# Fitting a nanobody to a bacterial response regulator domain

The surface this nanobody covers is mostly one side of a helix, lined with glutamates and other polar side chains, with a loop and the lysines of a second helix nearby. It belongs to a bacterial response regulatory domain-containing protein.

The target sequence: MKILLVDDEKELVSTLAERLSLRDIEADWVTSGEEAIQNTESKTYDIAVLDVKMPKIGGIELKKKLEEKNPGLKYIFITGHGSEDDFKAASNEKGAEYYLVKPVNIDDLVIKMKEICLKKEQV

The starting nanobody: QVQLQESGGGLVQPGGSLRLSCAASGTIESIDLLGWYRQAPGKERELVASISSSGRIIYAESVEGRFTISRDNVKNTLYLQMNSLKPEDTAMYYCRDFIEDSWGQGTQVTVSS

Every structure and every effect on binding here is computed, not measured. Residues are numbered sequentially along each chain, not by an antibody scheme.

In the starting model, the nanobody's CDR2 loop lies along target E34, E35, Q38 and N39. CDR1 reaches target I37, Q38 and K56, while CDR3 and the framework meet target E41, S42 and K69. Each mutant is compared with the baseline, the best design so far.

## S54G and R56F

Together, the CDR2 substitutions S54G and R56F come out far behind in the prediction. Binder S54 only grazes target E35, but R56 rests against it and hydrogen-bonds to target Q38 and N39. A phenylalanine side chain cannot make such bonds, which may be why the mutant has no reliable docked position.

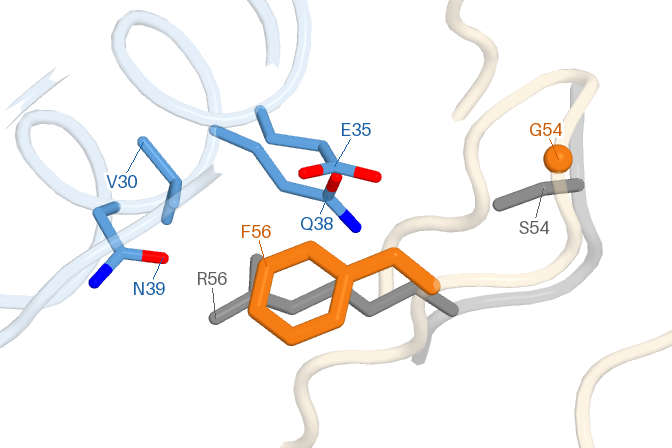
R56F and S54G near target E35, Q38 and N39, with old side chains in gray, new ones in orange and target residues in blue. In every panel, a dashed line is a polar contact in that particular model; the text goes by what most predictions agree on, which may be fewer bonds.

## S50N and I58W

The mutant carrying S50N and I58W also falls far behind, with no convincing predicted complex. In the baseline's CDR2, S50 hydrogen-bonds to target Q38, and I58 leans on target Q38 and N39. Both replacements are larger, so either could crowd the helix.

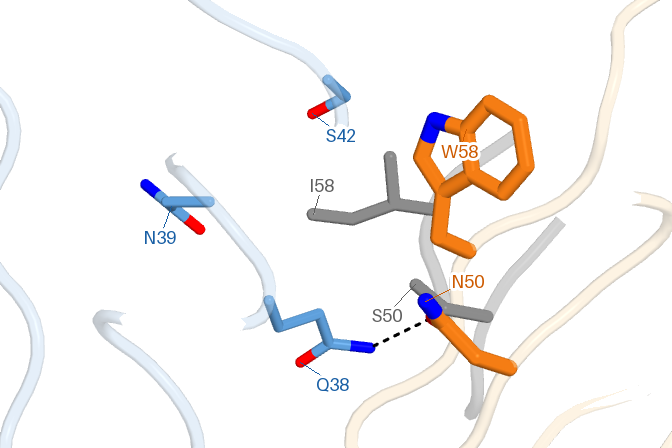
I58W and S50N beside target Q38, N39 and S42.

## S52T and I99L

Pairing S52T with I99L puts the design ahead in the prediction. In CDR2, threonine sits against target E34 as serine did. In CDR3, isoleucine only skimmed target I37, I57 and K65, whereas leucine settles onto the hydrophobic I57. Either substitution could be responsible, and both enter the baseline.

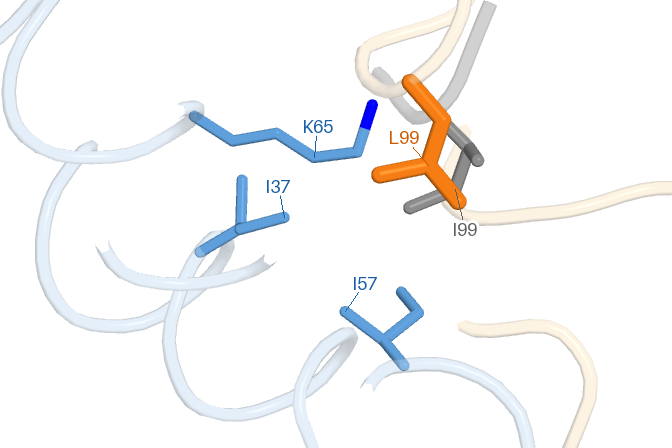
I99L among target I37, I57 and K65.

## L99T

L99T comes out about level, so leucine stays. The smaller, more polar threonine loses the contact with target I57, and a few contacts shift elsewhere. That suggests leucine's hydrophobic contact is not essential to the previous gain.

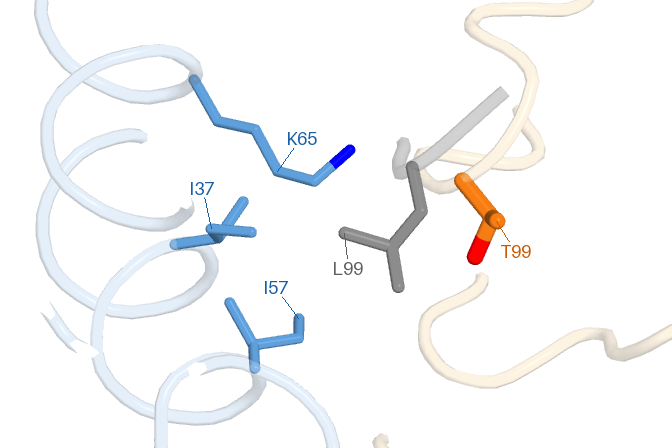
L99T with target I37, I57 and K65.

## I31L and R56T

With I31L and R56T, the prediction drops far behind. Binder position 31, in CDR1, has no lasting contact either way. T56 hydrogen-bonds to target E35 and keeps a backbone hydrogen bond with target Q38, but loses arginine's other bonds to Q38 and N39. Its shorter reach is a plausible cause.

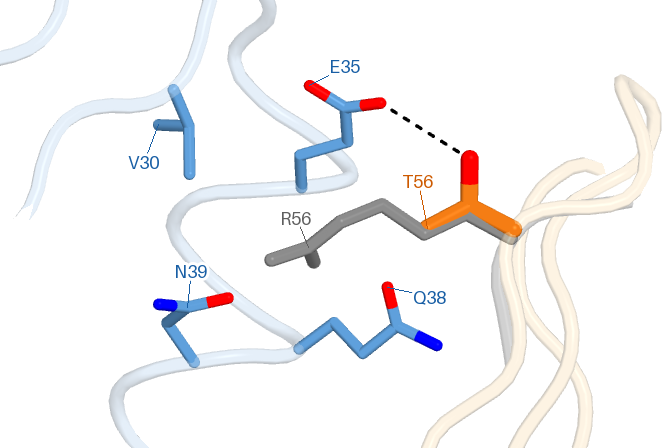
R56T facing target E35, Q38 and N39.

## I58R

On its own, I58R lands far behind the baseline. Arginine lies against target Q38 just as isoleucine does, while binder framework residue L47 loses touch with target S42. A compact hydrophobic side chain may fit better here, though the contacts hardly explain so large a drop.

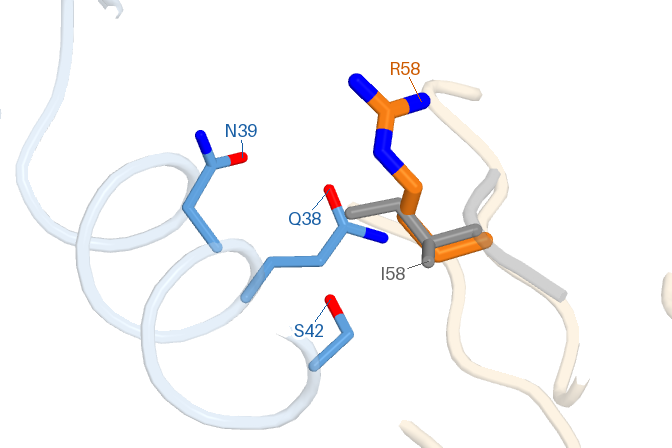
I58R next to target Q38, N39 and S42.

## D101Y

The prediction places D101Y far behind. This CDR3 aspartate forms a salt bridge with target K69, whereas tyrosine merely brushes target E68. Since nothing else is substituted, losing the charge pair is the likely cause.

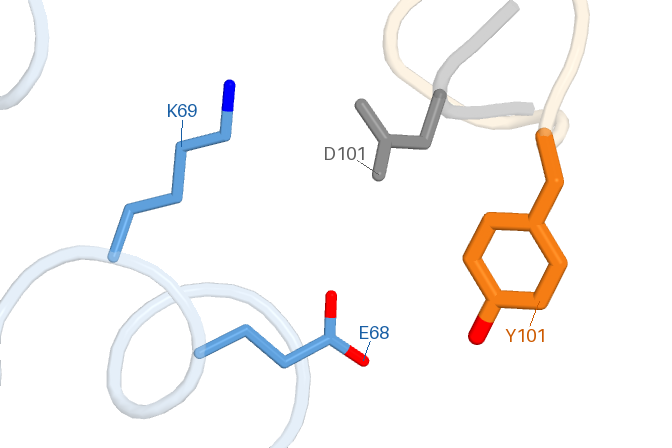
D101Y near target E68 and K69.

## I31Q and R56S

Combining I31Q and R56S leaves the mutant far behind, without a dependable placement on the target. Binder I31 has no stable contact to lose, so suspicion falls on position 56, where serine is probably too short to span target E35, Q38 and N39.

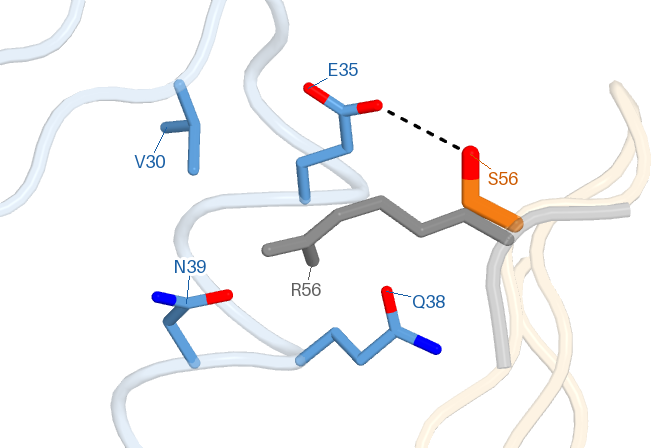
R56S opposite target E35, Q38 and N39.

## I57Q

I57Q finishes roughly even with the baseline and is not kept. Both side chains at this CDR2 position make only glancing contact with target Q38, which may explain why a polar replacement is tolerated. Binder I58 picks up a contact with target N39, to no evident benefit.

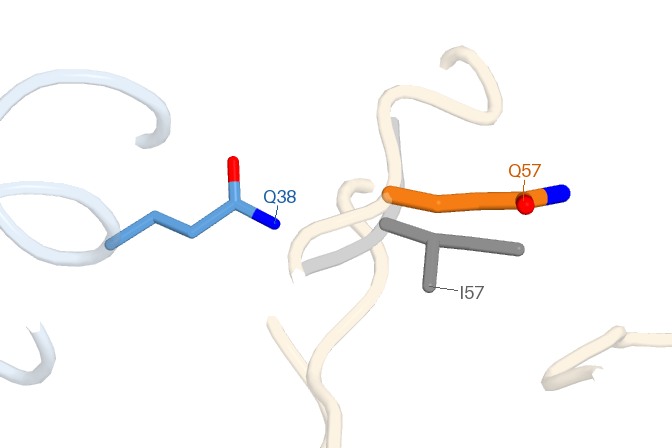
I57Q beside target Q38.

## S53E and F98S

Far behind is where S53E and F98S leave the design, with no trustworthy complex predicted. In the baseline, binder S53 hydrogen-bonds to target E34, and binder F98 covers target I37 and E41. Glutamate would bring a negative charge up to E34, and serine would remove CDR3's aromatic contact. Either could do the damage.

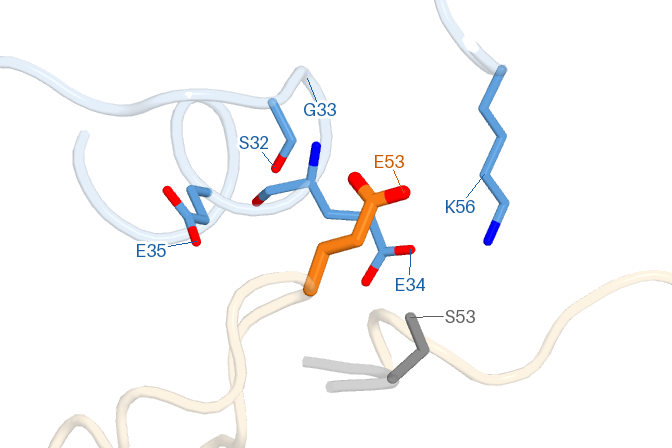
S53E, laid onto the earlier design's pose, near target E34, E35 and K56.

## D32Y

For D32Y the prediction is essentially a tie, and the baseline stands. This CDR1 aspartate forms a salt bridge with target K56 but sits close to the like-charged target E34. Tyrosine lies against both, so losing an attraction may offset losing a repulsion. Binder L47 also leaves target S42, suggesting that this loss alone need not be costly.

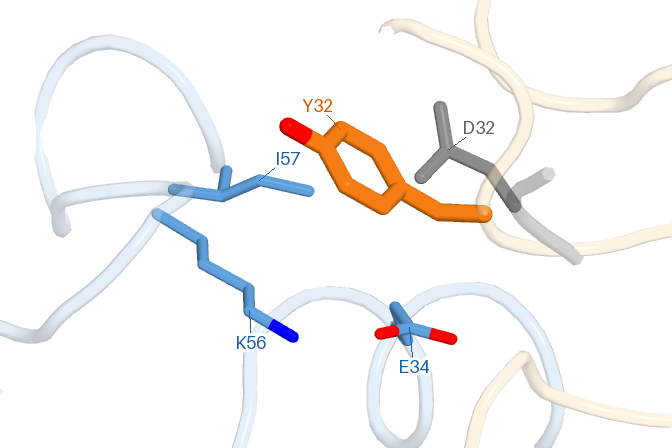
D32Y with target E34, K56 and I57.

## I57P and I58K

I57P with I58K comes out behind in the prediction. Proline still only grazes target Q38 and lysine still rests on it, while binder L47 again parts from target S42. Lysine may share arginine's poor fit at binder position 58, or proline may strain the backbone. The contacts do not settle it.

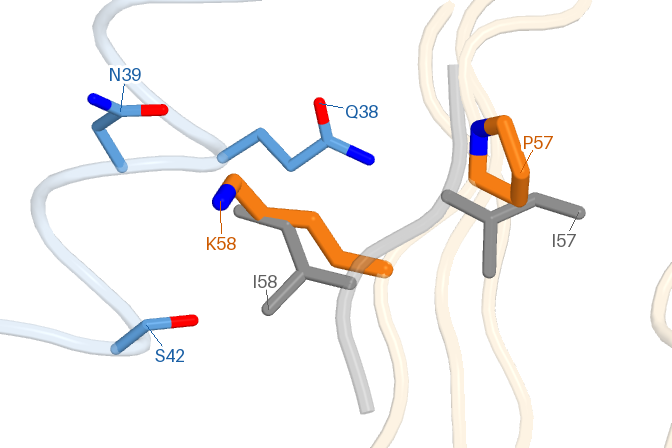
I58K and I57P alongside target Q38, N39 and S42.

## R56W

The single substitution R56W trails far behind and yields no reliable docked position. This time binder position 56 is isolated. A rigid indole ring apparently cannot replace the long, flexible arginine and its hydrogen bonds to target Q38 and N39.

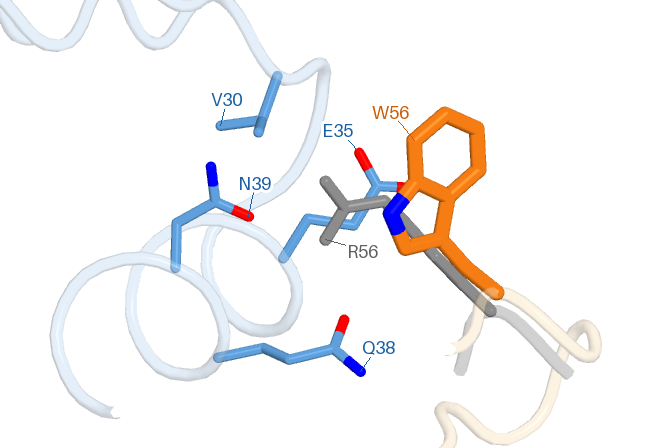
R56W near target E35, Q38 and N39.

## T52H and R96H

The prediction puts T52H plus R96H behind the baseline. H52 still touches target E34, and binder L99 gains a contact there, but binder S53 loses its hydrogen bonds to that glutamate. In CDR3, H96 hydrogen-bonds to target K69, relieving a close pair of positive charges but giving up the salt bridge to target E41. The losses seem to outweigh the gains.

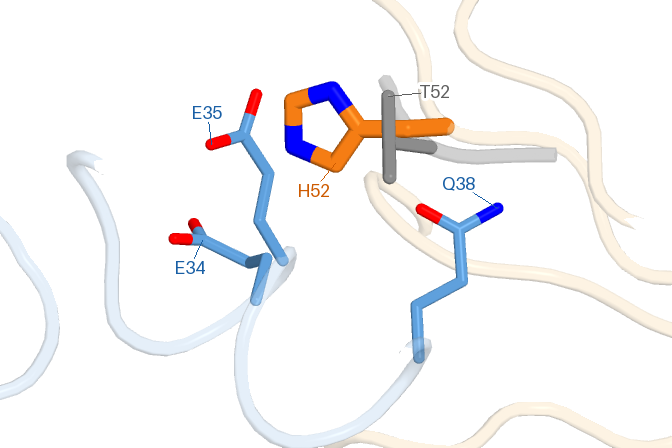
T52H beside target E34, E35 and Q38.

## I51F

I51F ends up far behind, and no credible complex emerges. Binder I51 scarcely reaches target Q38, so direct contacts do not explain the result. The bulkier ring might disturb the nanobody's own packing beneath CDR2.

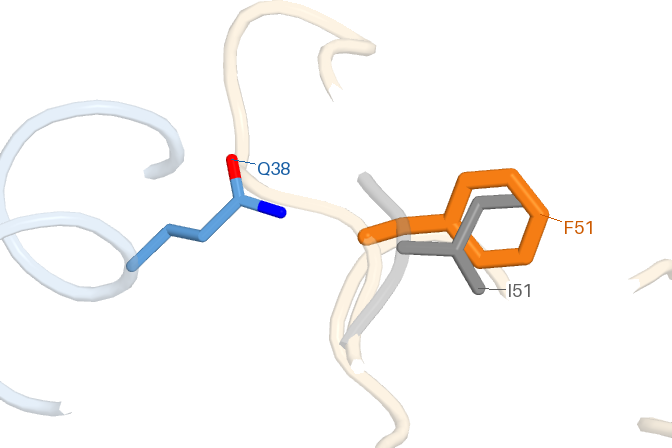
I51F, laid onto the earlier design's pose, with target Q38.

## D32R

D32R comes out ahead in the prediction and joins the baseline. Arginine gives up the salt bridge to target K56 and lies against target E34. Tyrosine also removed the negative charge but only broke even, so a positive charge near E34 may be the extra ingredient, although no salt bridge is modelled there.

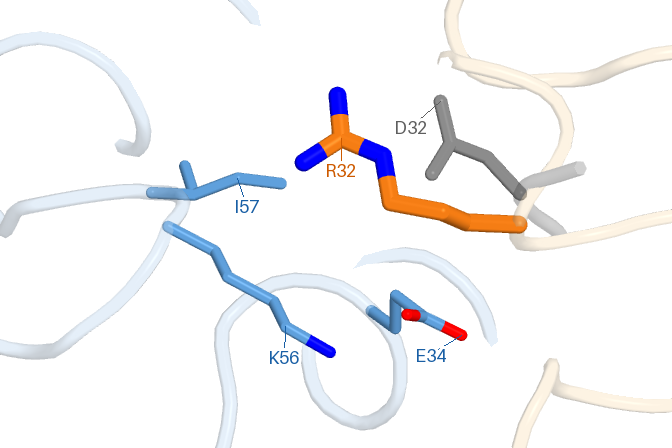
D32R with target E34, K56 and I57.

## S53H

Against this new baseline, S53H falls far behind and cannot be placed with confidence. Binder S53 holds target E34 through both backbone and side-chain hydrogen bonds. Histidine, like glutamate earlier, may simply be too large to preserve that geometry.

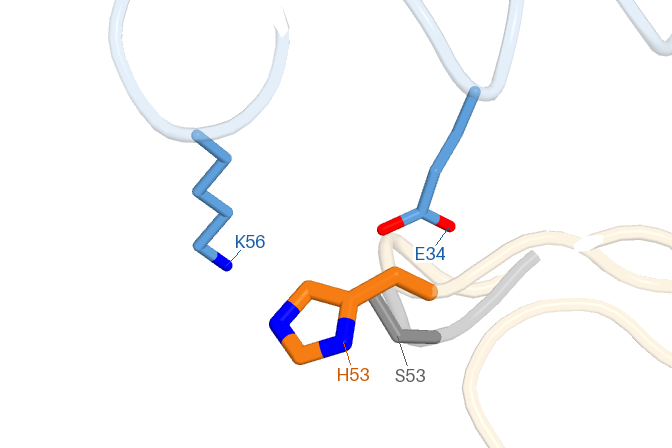
S53H, laid onto the earlier design's pose, near target E34 and K56.

## S50R and D101E

S50R and D101E together come out far behind, again without a dependable predicted complex. Arginine could crowd target Q38, where binder S50 makes its hydrogen bonds. Glutamate keeps the charge that pairs with target K69 and looks the milder change, but the two effects cannot be separated.

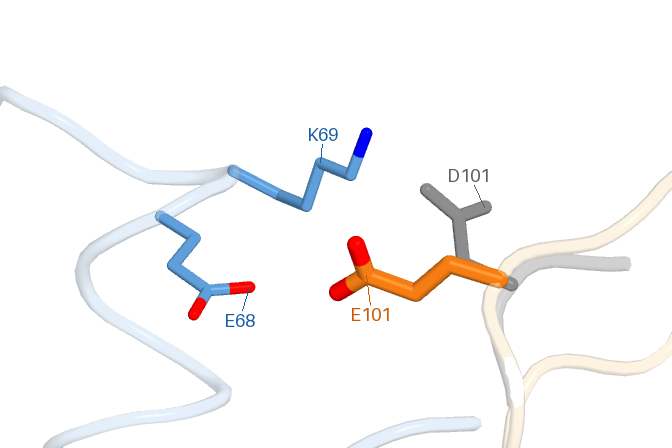
D101E, laid onto the earlier design's pose, beside target E68 and K69.

## R56F and F98M

The mutant with R56F and F98M lags far behind, with no convincing fit to the target. Phenylalanine lacks the groups that binder R56 offers target Q38 and N39, and methionine replaces the ring resting on target E41. The R56W result suggests that losing arginine could be enough.

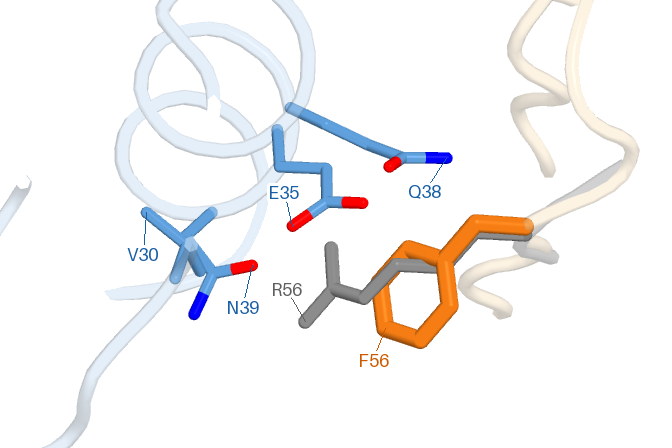
R56F facing target E35, Q38 and N39.

## D32R, S52T and I99L together

The best design carries D32R, S52T and I99L. It comes out far ahead of the starting nanobody in the prediction, though confidence in its modelled interface is only moderate.

Its sequence: QVQLQESGGGLVQPGGSLRLSCAASGTIESIRLLGWYRQAPGKERELVASITSSGRIIYAESVEGRFTISRDNVKNTLYLQMNSLKPEDTAMYYCRDFLEDSWGQGTQVTVSS

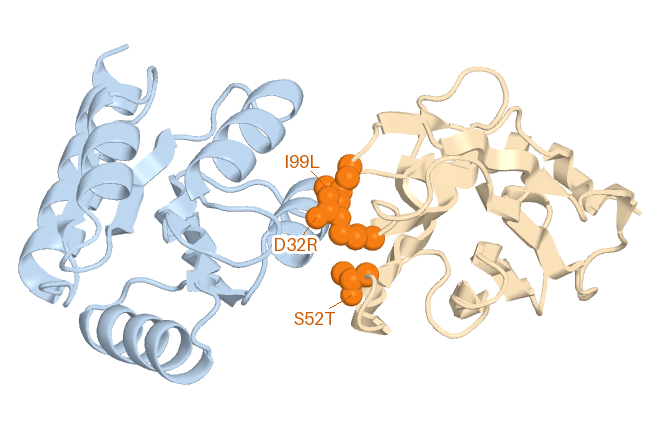
The whole final complex, with the target in pale blue, the binder in pale orange and the D32R, S52T and I99L side chains as orange spheres.

## What this target wants from a binder

The predictions favor a CDR2 that hydrogen-bonds along the target helix: small serines at binder positions 50 and 53 for target Q38 and E34, and a long arginine at 56 spanning target E35, Q38 and N39. Around these, they favor compact side chains, with isoleucine at binder positions 51 and 58 and threonine at 52, whose gain is shared with leucine at 99.

They also favor complementary charges: binder R32 beside target E34, binder R96 with target E41, and binder D101 with target K69. The nanobody's L33, Y37, L47 and F98 complete the modelled contact with the helix, though none is tested alone, while its positions 57 and 99 tolerate a polar replacement.

The changes to avoid, by these predictions, are replacing binder R56, removing the negative charge at 101, adding bulk at 50, 51 or 53, and putting a long, positively charged side chain at 58.